Engineer: The site on this fibronectin type-III domain-containing protein is a sheet where aromatic side chains and methionine lie among threonines and charged groups. How does a nanobody cover the greasy parts while satisfying the polar ones?

Target: MSTPMLPPVGVQAVALTHDAVRVSWADNSVQKNQKTAEVRFYTIRWRTSYSTSSKYKSADTTSLSHTVTGLKPNTMYEFSVMVTKGRRSSTWSMTAHATTYETGKHN

Starting nanobody: QVQLQESGGGLVQAGGSLRLSCTYSGQISSSRPVGWFRQAPGKERETVATILFSDGSTQYADAVKGRFTISRDNAKDTVYLEMNSLKPEDTAVYYCASQTVNSYGEPKFNWGQGTQVTVSS

Computed backbone of the complex, before any changes:
Amino acid sequence: MSTPMLPPVGVQAVALTHDAVRVSWADNSVQKNQKTAEVRFYTIRWRTSYSTSSKYKSADTTSLSHTVTGLKPNTMYEFSVMVTKGRRSSTWSMTAHATTYETGKHN
Amino acid sequence: QVQLQESGGGLVQAGGSLRLSCTYSGQISSSRPVGWFRQAPGKERETVATILFSDGSTQYADAVKGRFTISRDNAKDTVYLEMNSLKPEDTAVYYCASQTVNSYGEPKFNWGQGTQVTVSS
Repeated sequence: MSTPMLPPVGVQAVALTHDAVRVSWADNSVQKNQKTAEVRFYTIRWRTSYSTSSKYKSADTTSLSHTVTGLKPNTMYEFSVMVTKGRRSSTWSMTAHATTYETGKHN
Repeated sequence: QVQLQESGGGLVQAGGSLRLSCTYSGQISSSRPVGWFRQAPGKERETVATILFSDGSTQYADAVKGRFTISRDNAKDTVYLEMNSLKPEDTAVYYCASQTVNSYGEPKFNWGQGTQVTVSS
């Protein structure tokens, strides 16, 4: 019985600076208590939320979080995450959004 | 467009070693994973090892941990798989692959043609 590979869940995006956003998620496929870990990695994609034919950028990680840098200040971005295990990939997660700070405004 | 080509396969006795090479063109970015996969007769293709160029992190299938090492040489656009303490069950066609995500956000795996590794008992 084949089961579709579930995408990461609980995707959160938190602005860190005027040009960086931290994205984090959970992967329920690991909660099946499988002792033998298959090789897996996550792919994050992002673009500006205004969808004016913006092209996606992406990055990969083995972690459950990633900090995206090089973003425009005071700009809303959308973020999605997928997981790849071997040659099987999930669909993209629900989107998360974050707006970078204005230049010179960090907390 | 990324193109990948494997080399270094062959016949080796159990306990022996081989080094596979995966040469790529189209410049794999520092954020893209490269992996080795294998397919034995009658079995599905399975992951062997992955290296992420972004931070150099590596992952290995349990069956090869401690015996196989994945590495890269950015100057030669090459990823290696060093295989030590080879066993007959390591017999397979070995493929390298890289995943890309296009500007529409669609993922795609780019596969090499494969290289045969045969481990005799």

Analyst: Every structure and binding effect here is computed, not measured. Numbering runs sequentially along each chain. Mutated residues are the binder's, and their contact partners are the target's. Each step is compared with the template, the best design so far.

Engineer: What about P33A/Y104H? In CDR1, P33 rests against target F41 and D60; in CDR3, Y104 grazes target R45 and Y56.

Analyst: The pair is expected to hurt badly, and no reliable pose emerges. Alanine may cover F41 less well, but the two effects can't be separated.

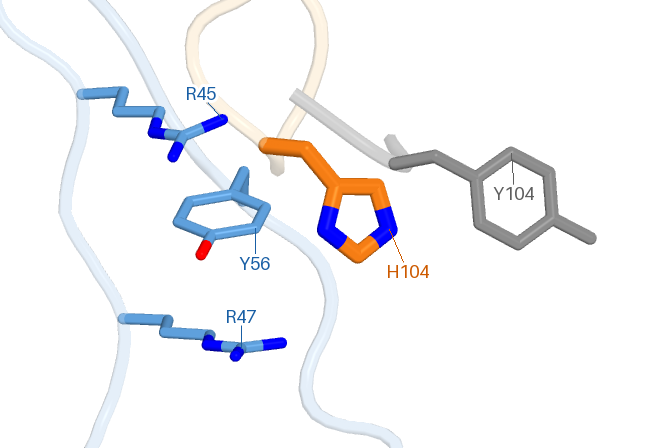
Y104H overlaid on the template's pose near target R45, R47 and Y56, with the old side chain gray, the new one orange and the target blue. These views use one predicted model apiece and draw its polar contacts as dashes; the discussion ignores those that don't recur across predictions.

Engineer: And L52F/G105K? L52 in CDR2 lies against D60, T61 and T62, while the backbone of G105 in CDR3 hydrogen-bonds to target R45 and W92.

Analyst: Predicted affinity is far lower, with the docking uncertain. Phenylalanine could crowd its site, or lysine could repel the arginine.

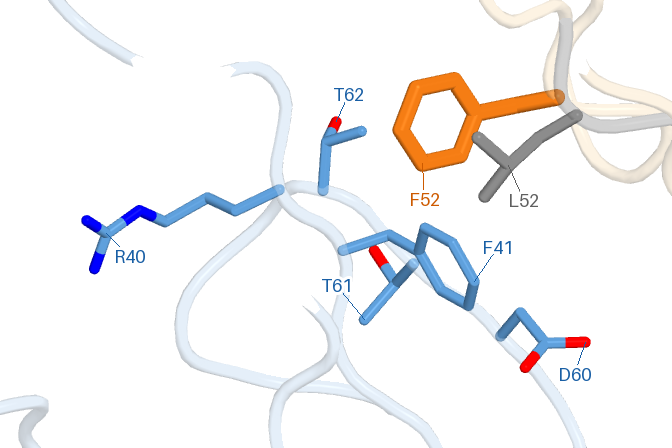
L52F overlaid on the template's pose beside target F41, D60, T61 and T62.

Engineer: Y104L/G105Y changes that grazing tyrosine and the hydrogen-bonding glycine together.

Analyst: It is far inferior by the score and has no dependable pose. The loop may need glycine's backbone freedom, though Y104L could contribute.

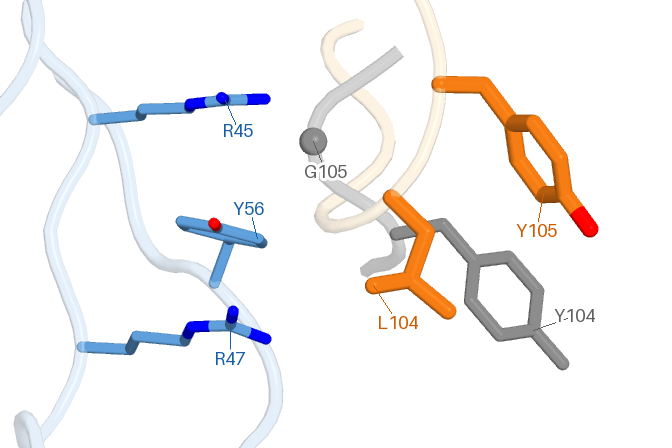
Y104L/G105Y overlaid on the template's pose near target R45, R47 and Y56.

Engineer: Does S103E/P107E suit CDR3? S103 touches K55 and pairs backbones with target Y56; P107 sits against M82 and W92.

Analyst: It is predicted to destabilize the complex severely, leaving the binder's placement unclear. One possible cost is putting charge against the nonpolar M82 and W92.

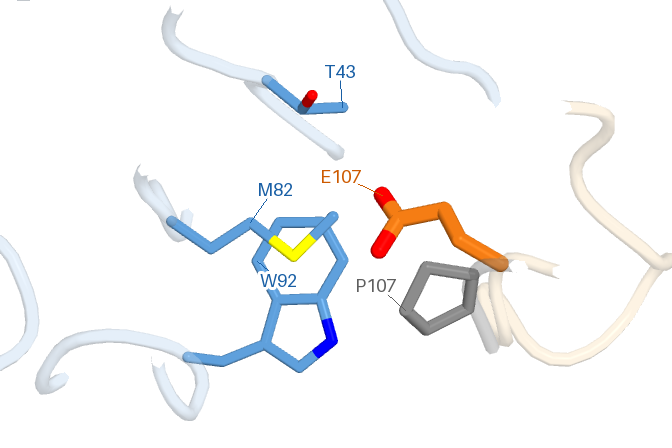
P107E overlaid on the template's pose near target T43, M82 and W92.

Engineer: Take L52W alone, where leucine meets D60, T61 and T62.

Analyst: Predicted affinity drops steeply, and no trustworthy pose remains. Together with the phenylalanine variant, this suggests too little room for an aromatic ring.

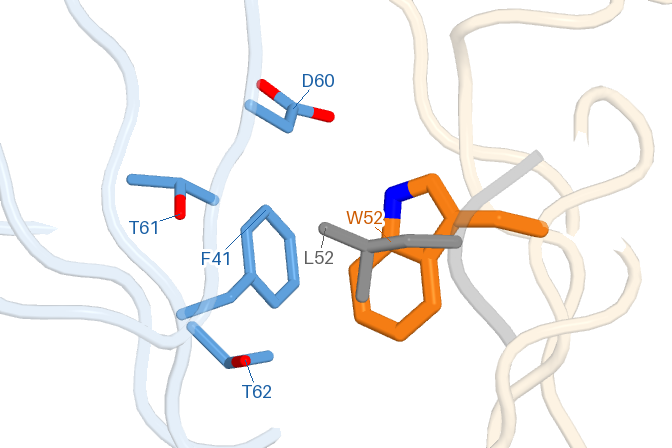
L52W beside target F41, D60, T61 and T62.

Engineer: What of P33Y/Q59M? P33 covers F41 and D60, and binder Q59 in CDR2 touches V39 and hydrogen-bonds to the R40 backbone.

Analyst: These are expected to hurt greatly, and the pose is unresolved. Methionine cannot donate that hydrogen bond, and tyrosine may be too large; either could matter.

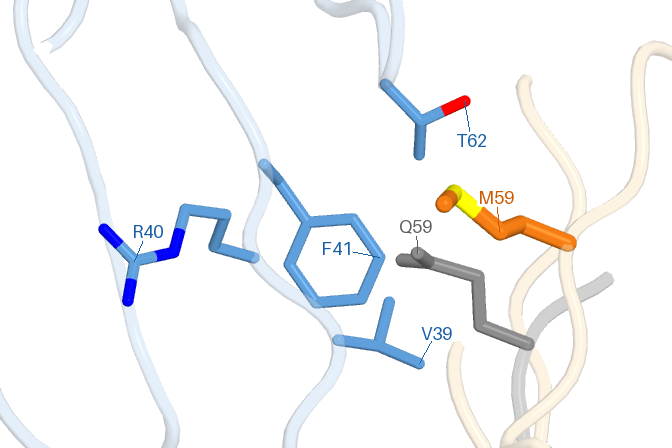
Q59M near target V39, R40, F41 and T62.

Engineer: S54E replaces a CDR2 serine that only brushes D60.

Analyst: That is inferior by the score. The glutamate makes glancing contact with target A59, D60 and H66, and probably suffers from bringing negative charge near D60.

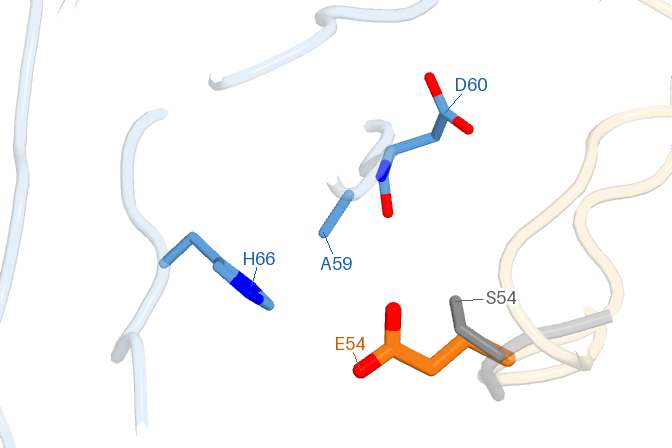
S54E near target A59, D60 and H66.

Engineer: How about F109W? This CDR3 phenylalanine leans on T84 and R87.

Analyst: Predicted affinity is about unchanged, so the template stays. Tryptophan contacts F41 instead, and binder Q99 loses its hydrogen bond to T84. Gain and loss may cancel.

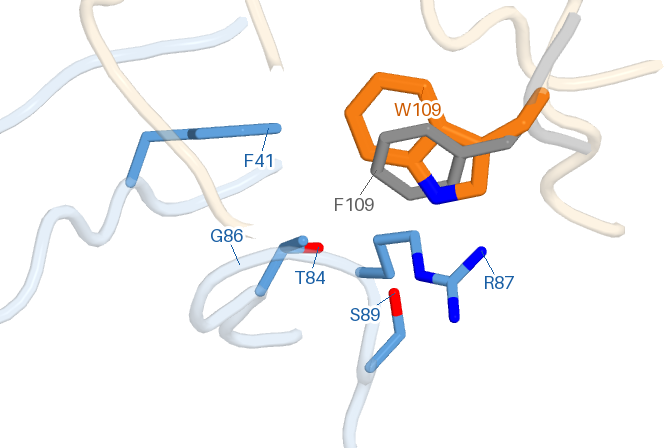
F109W among target F41, T84, G86, R87 and S89.

Engineer: S31D alters a CDR1 serine lightly touching target S58, A59 and D60.

Analyst: A large destabilization is predicted, with no credible pose. Repulsion from D60 is plausible, as is losing a close fit particular to serine.

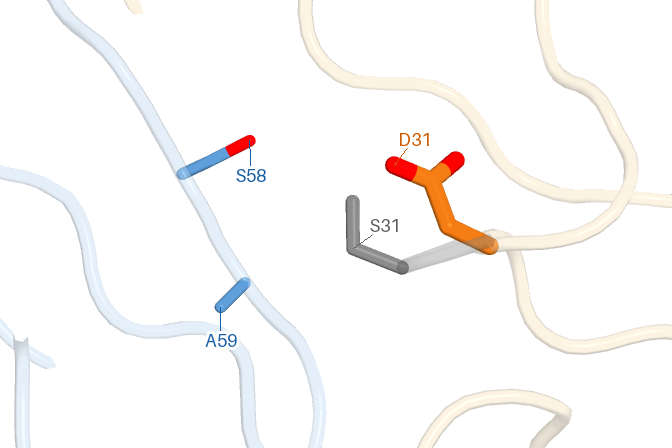
S31D beside target S58 and A59.

Engineer: And P107Y, at the proline against M82 and W92?

Analyst: By the score it is far inferior, and its position on the target is uncertain. Since the glutamate variant also fares poorly, proline's compact shape or backbone constraint may matter.

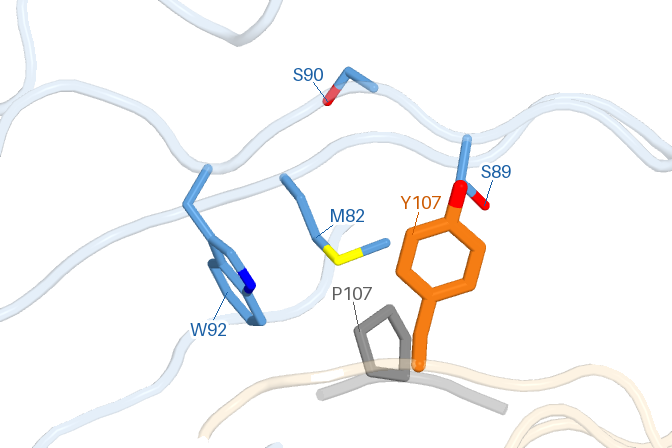
P107Y near target M82, S89, S90 and W92.

Engineer: Q99F replaces the CDR3 glutamine that hydrogen-bonds to T84.

Analyst: Predicted affinity is far higher, and this becomes the template. The ring settles against F41, T43 and M82. Burying that largely nonpolar patch apparently outweighs the hydrogen bond.

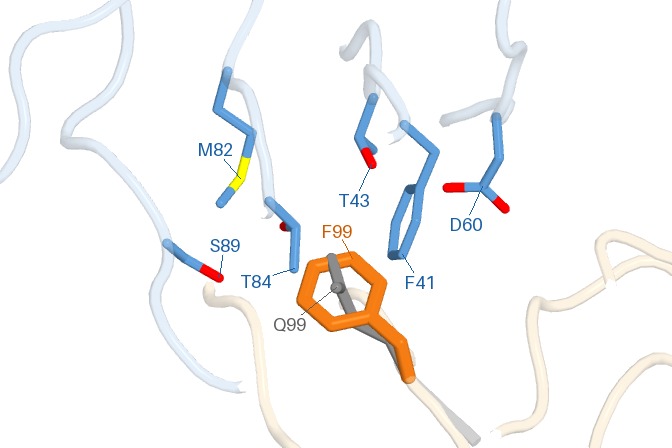
Q99F among target F41, T43, D60, M82, T84 and S89.

Engineer: What does I28T do? This CDR1 isoleucine has no lasting target contact.

Analyst: It is expected to make little difference and isn't kept. Threonine also stays clear of the target, which probably explains the indifference.

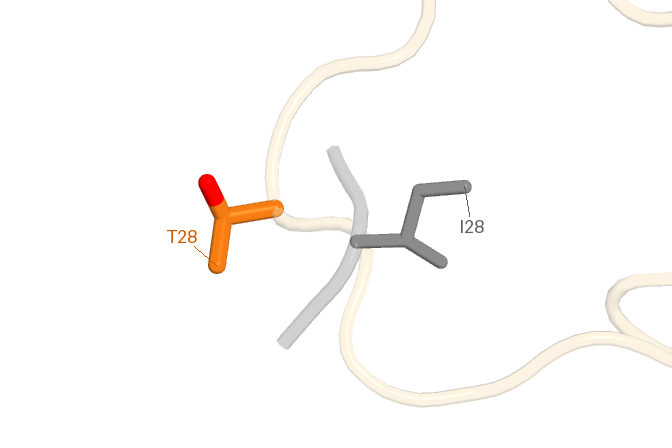
I28T, with the old binder overlaid on the new pose and no target residue close enough to draw.

Engineer: Consider P33K/S54Q. P33 still meets F41 and D60, and in this template S54 hydrogen-bonds to the D60 backbone.

Analyst: Together they are predicted to destabilize the complex greatly, and no convincing pose appears. Lysine may fit poorly against F41, or glutamine may overshoot serine's short bond.

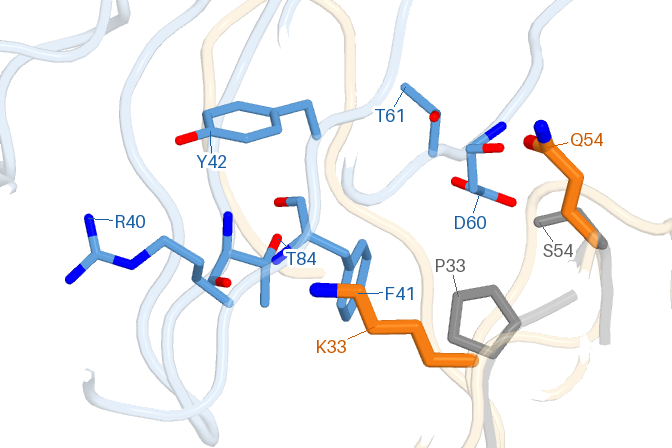
P33K/S54Q overlaid on the template's pose near target R40, F41, D60 and T61.

Engineer: N102F changes a CDR3 asparagine that just skims target Y56.

Analyst: Predicted affinity falls sharply, and the docking is unreliable. So faint a contact doesn't explain this; the loop's shape might be affected.

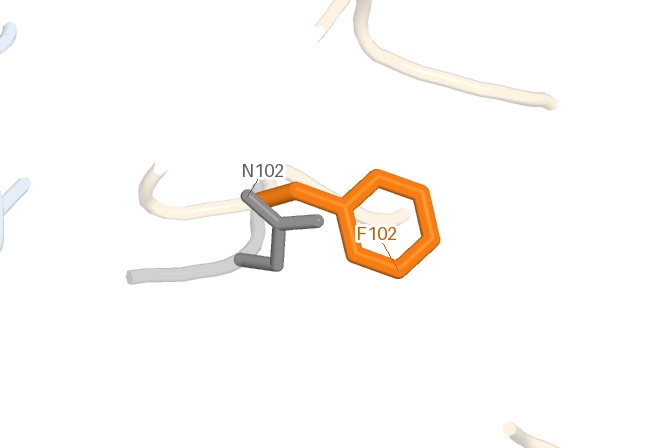
N102F, with no target residue close enough to draw.

Engineer: And P33V/G56D? The proline touches F41 and D60, while binder G56 in CDR2 has no steady partner.

Analyst: The pair is expected to help and becomes the template. V33 keeps both contacts and adds a backbone hydrogen bond to D60; binder D56 stays off the target. Binder S31 now touches A59 and pairs backbones with D60, and V101 reaches W92, although L52 loses a contact with F41 and S54 its hydrogen bond. Valine supplies the backbone NH that proline lacks, plausibly in a shape that fits better than the other replacements. Still, neither mutation is tested alone.

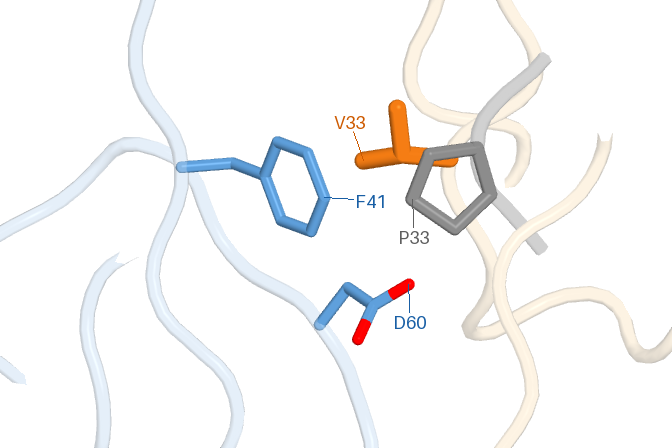
P33V against target F41 and D60.

Engineer: What about S31A/G105D? S31 has those new contacts with A59 and D60, and the G105 backbone bonds to target R45 and W92.

Analyst: It is far inferior by the score. D105 forms a salt bridge with target R45, touches Y56 and keeps the W92 bond. However, A31 loses steady contact, V33 loses its D60 bond and F99 leaves T43. Loosening CDR1 may outweigh the salt bridge and added contacts from binder R32 and L52, or replacing glycine may itself be costly.

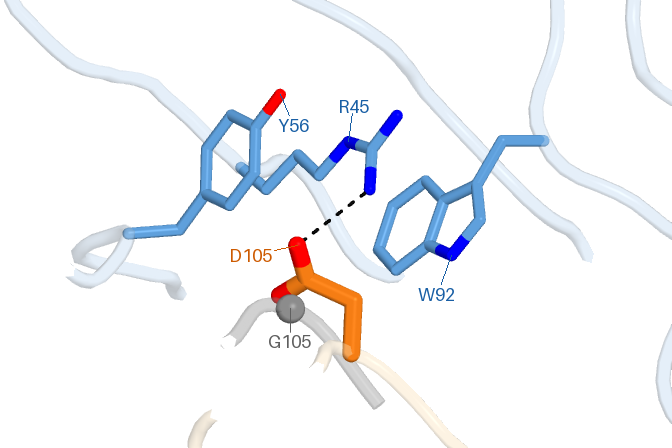
G105D beside target R45, Y56 and W92.

Engineer: How does E106Y/F109W fare? In CDR3, E106 has no steady target contact, and F109 rests on T84 and R87.

Analyst: It is predicted to stabilize the complex and is carried forward. Y106 stays off the target, while W109 touches F41 and R87 and hydrogen-bonds to the G86 backbone. Binder R32 packs closer to D60, and F99 trades T43 for D60 and T84. V101 leaves S58, and G105 loses its bond to target R45. F109W alone is neutral in the starting design, so the gain could reflect its new surroundings, including F99, or E106Y.

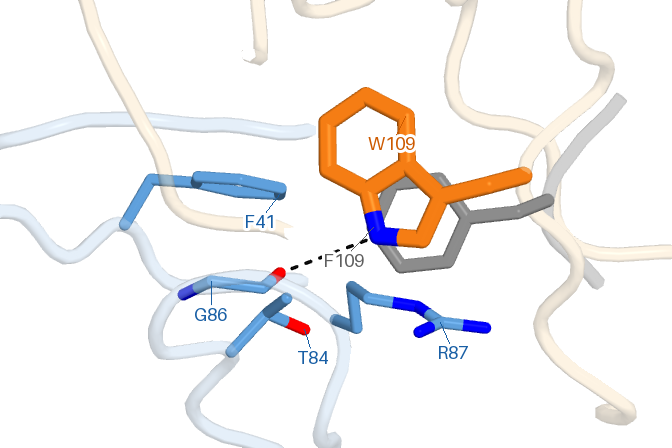
F109W among target F41, T84, G86 and R87.

Engineer: Which design is best overall?

Analyst: The one carrying P33V/G56D/Q99F/E106Y/F109W. Its predicted affinity is far above the start's, and its interface is modelled confidently.

Final nanobody: QVQLQESGGGLVQAGGSLRLSCTYSGQISSSRVVGWFRQAPGKERETVATILFSDDSTQYADAVKGRFTISRDNAKDTVYLEMNSLKPEDTAVYYCASFTVNSYGYPKWNWGQGTQVTVSS

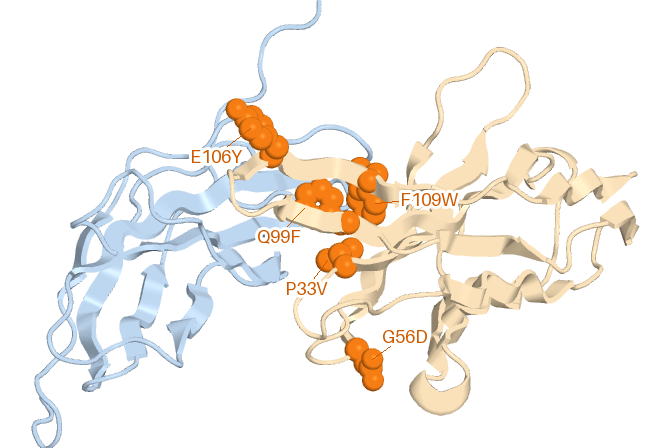
The whole final complex, with the target pale blue, the binder pale orange and side chains that differ from the start as orange spheres.

Engineer: So what does this target want from a binder?

Analyst: The predictions favor nonpolar cover over target F41 and M82. Phenylalanine at binder 99 is the clearest gain, flanked by valine at 33 and tryptophan at 109, whose benefits appear only in pairs. They also favor satisfying target D60, through a salt bridge from R32 and backbone hydrogen bonds from S31 and V33.

Around that center, the favored designs keep leucine at 52, glutamine at 59 for the R40 backbone, serine at 103 for the Y56 backbone, glycine at 105 for W92 and proline at 107 for M82. The predictions argue against acids at 31 and 54, near D60, and against aromatic replacements at 52, 102 and 107. Every variant replacing G105 also fares badly, though always alongside another mutation.